Antibody replacements at a predicted site on a glyoxalase

The target was a glyoxalase from Dactylosporangium: MTRTIAPSFEGVHHVAFTVRDLDKSIEWYRKVFQGDVVEGKLAHYGREWSGYAELVVEPRTGLTIGLHHNNANQGEEMDETRTGLDHISLKVDGRQGLQAWADWLDSLGIAHSGIQSMKEPFTFSTVVFRDIDNNQLEVIAVDV

The starting design was an antibody Fv: VH: QVQLQQPGAELVKPGASVKLSCKASGYISPFSFIHWVKQRPGHGLEWIGEINLESGKTNYNEKIQKKATLTADKSSSTAFMQLSSLTSEDSAVYYCARSISTAGFDVWGAGTTVTVSS VL: DILLTQSPAILSVSPGERVSFSCRASQSVDDKLHWYQQRTNGSPRLLIKYASMLVSGIPSRFSGSGSGTDFTLSINSVESEDIANYYCQQYYSGTVTFGSGTKLEIK

Antibody residues are marked HC or LC for the heavy or light chain and numbered sequentially along each, while unmarked residues belong to the target. Nothing was measured in the lab; every structure and every outcome came from computation.

The site consisted mostly of two target loops, Q34 to E39 and P59 to T61, flanked by R30 on a helix and by L55, V57 and G62 on strands. The heavy chain covered the greasier part, with HC F31 against V38 and L55 and HC I100 against D36, V57 and P59, while HC R98 hydrogen-bonded to the P59 backbone. The light chain faced the more polar surface around R30, Q34, D36 and R60.

The first trial combined LC Y50K, LC M53N and LC S56N, all in CDR-L2, and was predicted to bind far worse. LC Y50 had rested on R30 and hydrogen-bonded to the V37 backbone, LC M53 had lain against R30 and Q34, and LC S56 had hydrogen-bonded to R60. The variant could not be placed reliably, so its contacts are unknown. Trading packing surface for a positive charge beside R30 plausibly hurt, but the three effects cannot be separated.

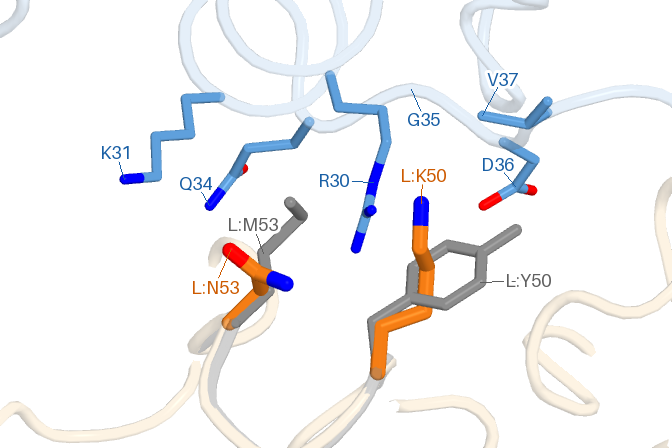
LC Y50K and LC M53N near R30, Q34 and V37, laid onto the earlier design's pose, with old side chains gray, new ones orange and target residues blue. Throughout, dashed lines are the polar contacts of just the one model drawn; the text follows the consensus of the predictions, so the two can differ.

The second trial made HC S29G in CDR-H1, LC D31E in CDR-L1 and LC G94H in CDR-L3, for a large predicted loss. HC S29 had only grazed V57, and LC G94 had no lasting contact, but LC D31 had formed a salt bridge with R30. No dependable pose emerged. Glutamate keeps the charge while reaching farther, and adding or removing glycine can reshape a loop, so any of the three could have contributed.

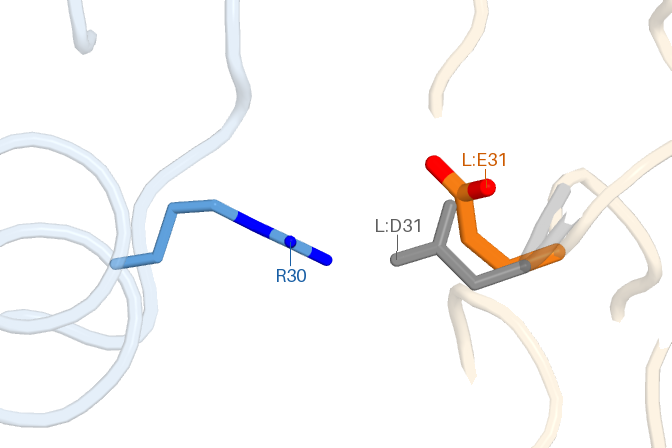
LC D31E beside target R30.

The third trial, LC Y50L alone, was computed to be strongly unfavorable, and the complex became uncertain. Leucine offers neither the flat ring that suits an arginine like R30 nor a group able to replace the hydrogen bond to V37. Hydrophobicity by itself was apparently not enough here.

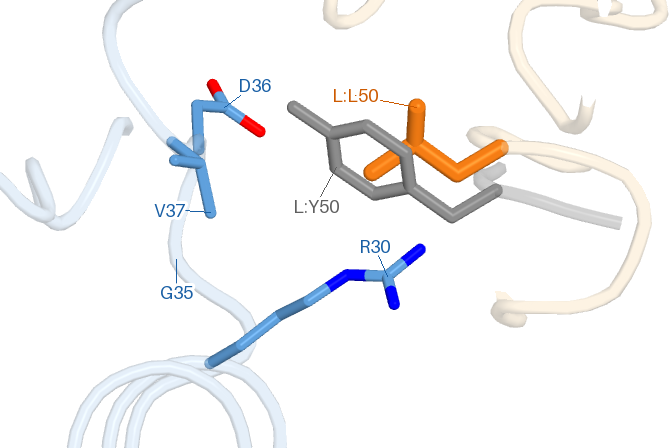
LC Y50L among target R30, D36 and V37.

In the fourth trial, HC S101D in CDR-H3 was predicted to bind worse. The serine had sat against V38 and hydrogen-bonded to the E39 backbone. The aspartate variant had no trustworthy placement, though a carboxylate would likely be uncomfortable between a valine and a glutamate.

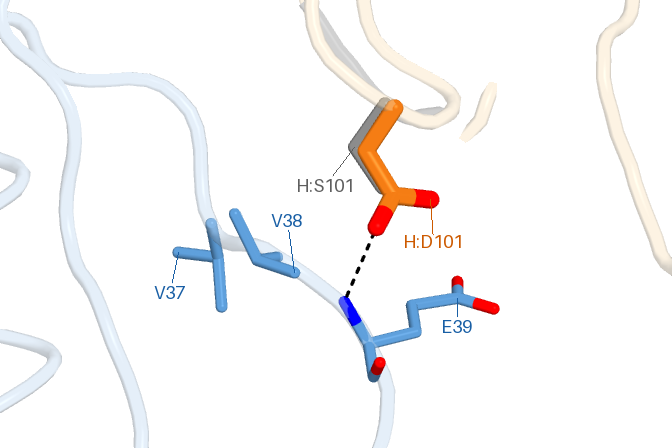
HC S101D next to target V38 and E39.

The fifth trial introduced LC K49R, in the framework just before CDR-L2, and gave a large predicted loss. The lysine had both hydrogen-bonded to the Q34 backbone and formed a salt bridge with D36. Arginine kept the charge yet yielded no credible pose, which suggests that the compact ammonium group fitted between these partners as a broad guanidinium could not.

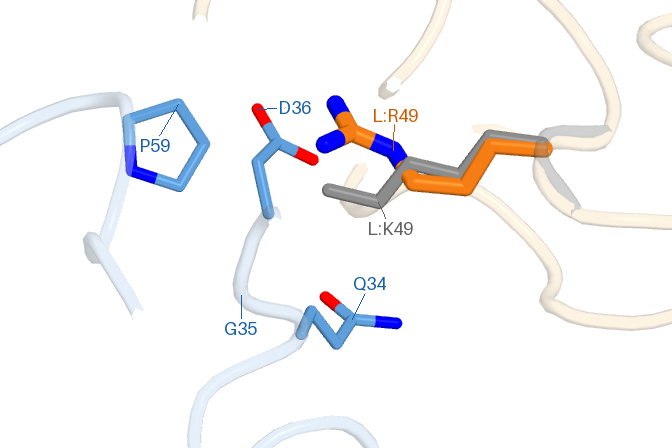
LC K49R near target Q34 and D36, laid onto the earlier design's pose.

The sixth trial joined HC S29G and HC F31W in CDR-H1 with HC S101P, and was computed to be unfavorable. Its binding mode was unresolved. Tryptophan may have crowded the space HC F31 filled against V38 and L55, and proline may have distorted the approach to the E39 backbone, but neither was tested alone. The starting sequence remained the working design.

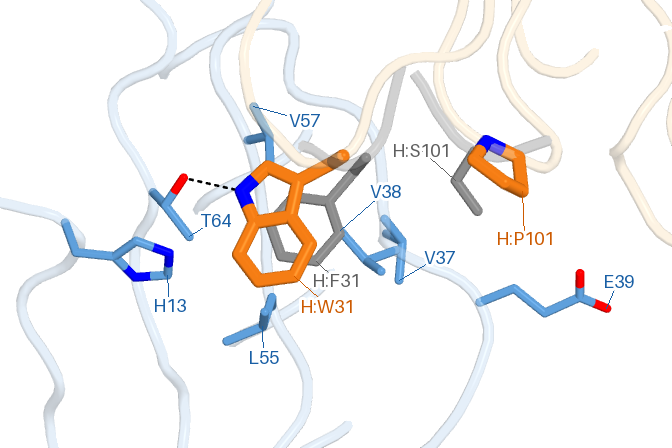
HC F31W and HC S101P near target V38, E39 and L55.

The seventh trial, LC S56F, was predicted to bind better. The serine's hydrogen bond to R60 gave way to packing of the phenyl ring against the same residue. An aromatic face can cover an arginine's aliphatic stem and attract its charge, probably worth more here than a hydrogen bond that water could also supply. This variant became the working design.

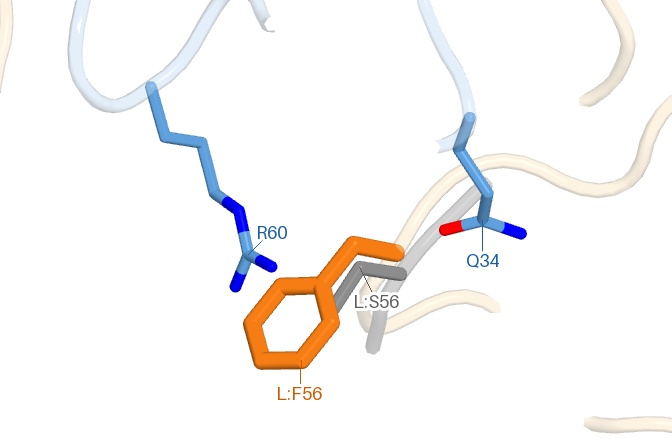
LC S56F with target R60 and Q34.

The eighth trial paired HC P30T in CDR-H1 with HC A103S in CDR-H3 and brought a predicted gain. The proline had hardly reached H13, in another target loop, whereas the threonine hydrogen-bonded to it, and neighboring HC F31 now packed there too. HC S103 lay against D36 as the alanine had. LC Y50 also shifted, leaving the V37 backbone to pack on and hydrogen-bond to D36. The new hold on H13 is an appealing explanation, although neither replacement was isolated. Both were carried forward.

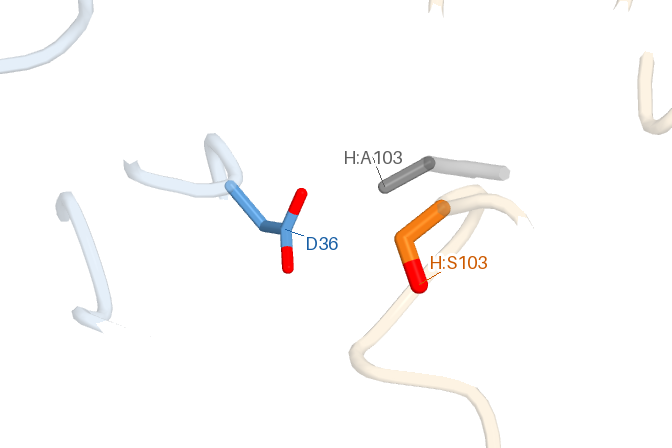
HC A103S beside target D36.

The ninth trial combined HC S101Y with LC Y50I and was predicted to bind worse than the working design. HC Y101 kept the V38 contact and the bond to the E39 backbone, and also packed on E39. LC I50 rested on R30 but lacked the tyrosine's contacts with D36. Elsewhere, HC S103 gained a hydrogen bond to D36 and LC K32 a salt bridge with E39, while HC F31 left H13 and HC T102 left E39. The loss echoed the earlier leucine at LC position 50, though the bulkier HC residue may have shared responsibility.

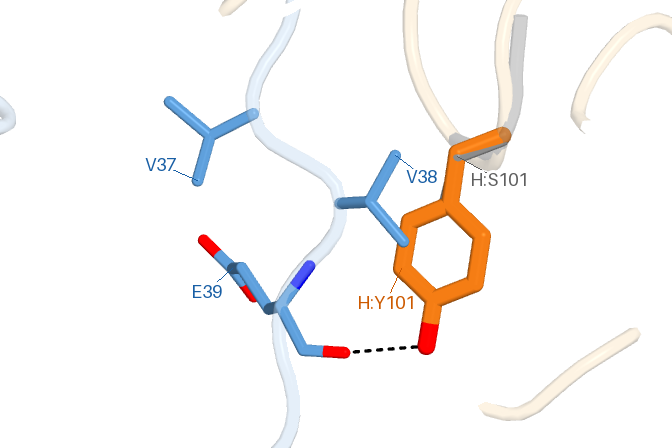
HC S101Y against target V38 and E39.

In the tenth trial, LC L54P in CDR-L2 was computed to be about neutral. The leucine was by then only brushing Q34, and the proline variant hydrogen-bonded to Q34 through its own backbone, as the starting design had. That contact brought no evident benefit, and leucine stayed.

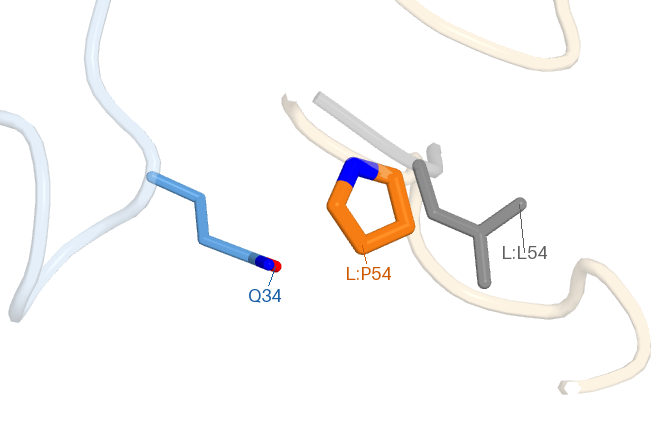
LC L54P beside target Q34.

The eleventh trial made HC Y27R in CDR-H1, HC S103G and LC Y50W, and was computed to be favorable. HC Y27 had packed on T61 and G62; the arginine instead hydrogen-bonded to the T61 backbone. HC G103 all but withdrew from D36. LC W50 kept the packing and hydrogen bond to D36 while also reaching R30, and LC K32 formed a salt bridge with E39. An indole offers both a wide face and a hydrogen bond donor, and the glycine may have made room for it, but the gain belongs to the set. All three entered the working design.

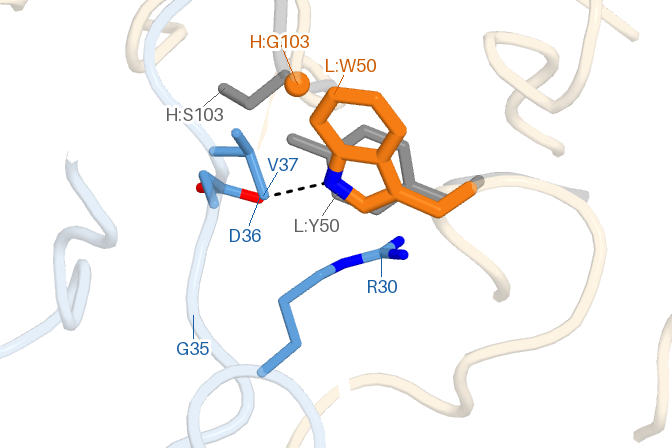
LC Y50W and HC S103G around target R30 and D36.

The twelfth trial, LC L54Y, left predicted binding essentially unchanged. Leucine and tyrosine both made a backbone hydrogen bond to Q34. Together with the proline result, this implied that the side chain mattered little here, and the replacement was not kept.

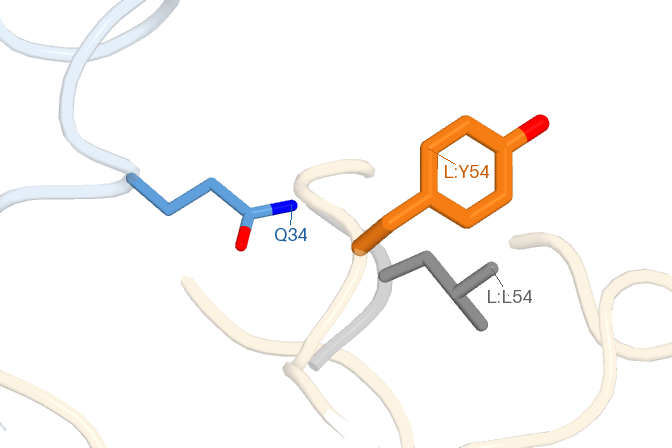
LC L54Y beside target Q34.

The thirteenth trial, HC I100K and HC S101K in CDR-H3 with LC F56R, was predicted to bind far worse. No convincing pose survived. Lysines might seem suited to the acidic D36 and E39, but HC I100 had also packed on the nonpolar V57 and P59, and HC S101 on V38. LC R56, meanwhile, exchanged the ring on R60 for a like charge. Any of these mismatches could have mattered.

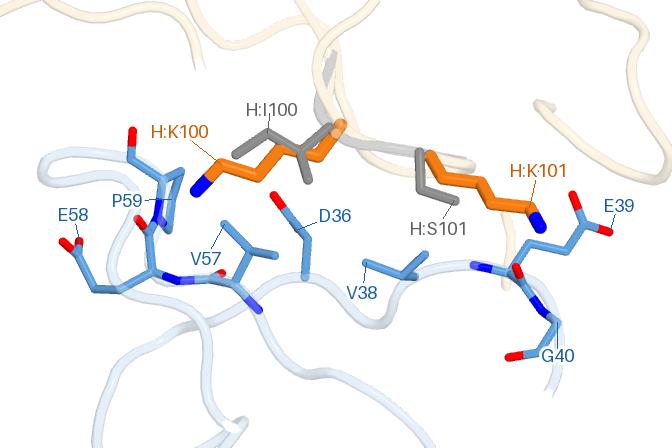
HC I100K and HC S101K near target D36, E39, V57 and P59, laid onto the earlier design's pose.

The fourteenth trial brought together HC S29F, HC S101P and LC M53F, with a large predicted loss. HC S29 had only skirted V57 and G62, HC S101 had held the E39 backbone, and LC M53 had lain along R30 and Q34. Rigid rings may have fitted poorly where small or flexible side chains had been, but without a reliable pose the cause stayed open.

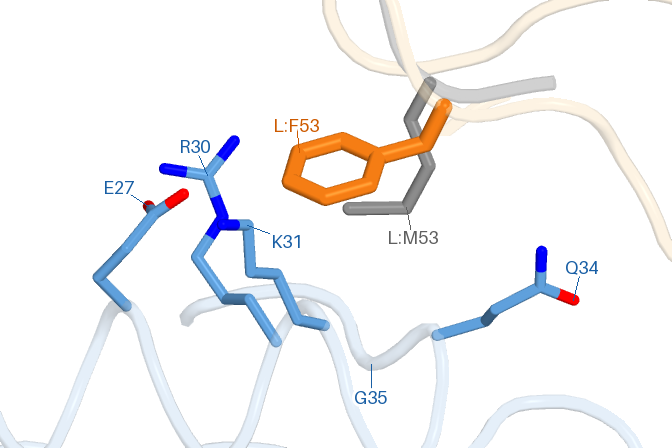
LC M53F near target R30 and Q34.

The best design overall was the one from the eleventh trial, differing from the start by HC Y27R, HC P30T, HC A103G, LC Y50W and LC S56F. It was predicted to bind far better than the starting design, with moderate confidence in the modelled interface.

Its sequence was: VH: QVQLQQPGAELVKPGASVKLSCKASGRISTFSFIHWVKQRPGHGLEWIGEINLESGKTNYNEKIQKKATLTADKSSSTAFMQLSSLTSEDSAVYYCARSISTGGFDVWGAGTTVTVSS VL: DILLTQSPAILSVSPGERVSFSCRASQSVDDKLHWYQQRTNGSPRLLIKWASMLVFGIPSRFSGSGSGTDFTLSINSVESEDIANYYCQQYYSGTVTFGSGTKLEIK

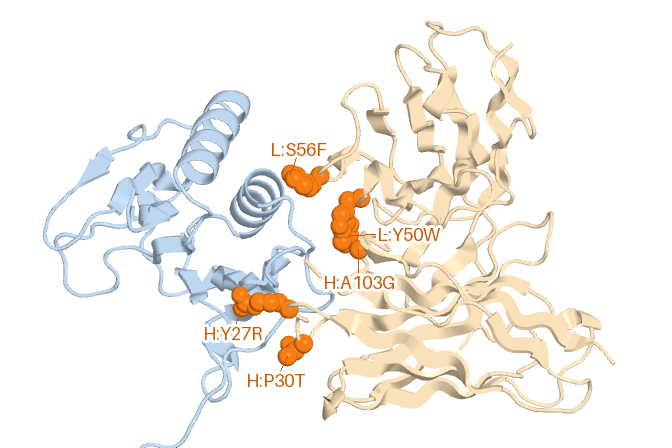
The whole final complex, with the target pale blue, the antibody pale orange and the side chains that differ from the start as orange spheres.

For this target, the predictions favored aromatic faces against the two arginines: phenylalanine at LC 56 for R60, and at LC 50 a ring that can also donate a hydrogen bond, with tryptophan spanning R30 and D36. They favored lysine at LC 49 for Q34 and D36, and serine at HC 101 beside V38 and E39. The best design also kept hydrophobic HC F31 and HC I100 over V38, L55, V57 and P59, flexible LC M53 along R30 and Q34, and salt bridges from LC D31 to R30 and LC K32 to E39. Hydrogen bonds from HC T30, HC R27 and HC R98 held H13, T61 and P59, though their individual worth was untested. LC 54 was tolerant. The clearest things to avoid were leucine at LC 50, arginine at LC 49 and aspartate at HC 101; more tentatively, the predictions argued against any other change at HC 101 and against positive charge on the hydrophobic patch or facing the arginines.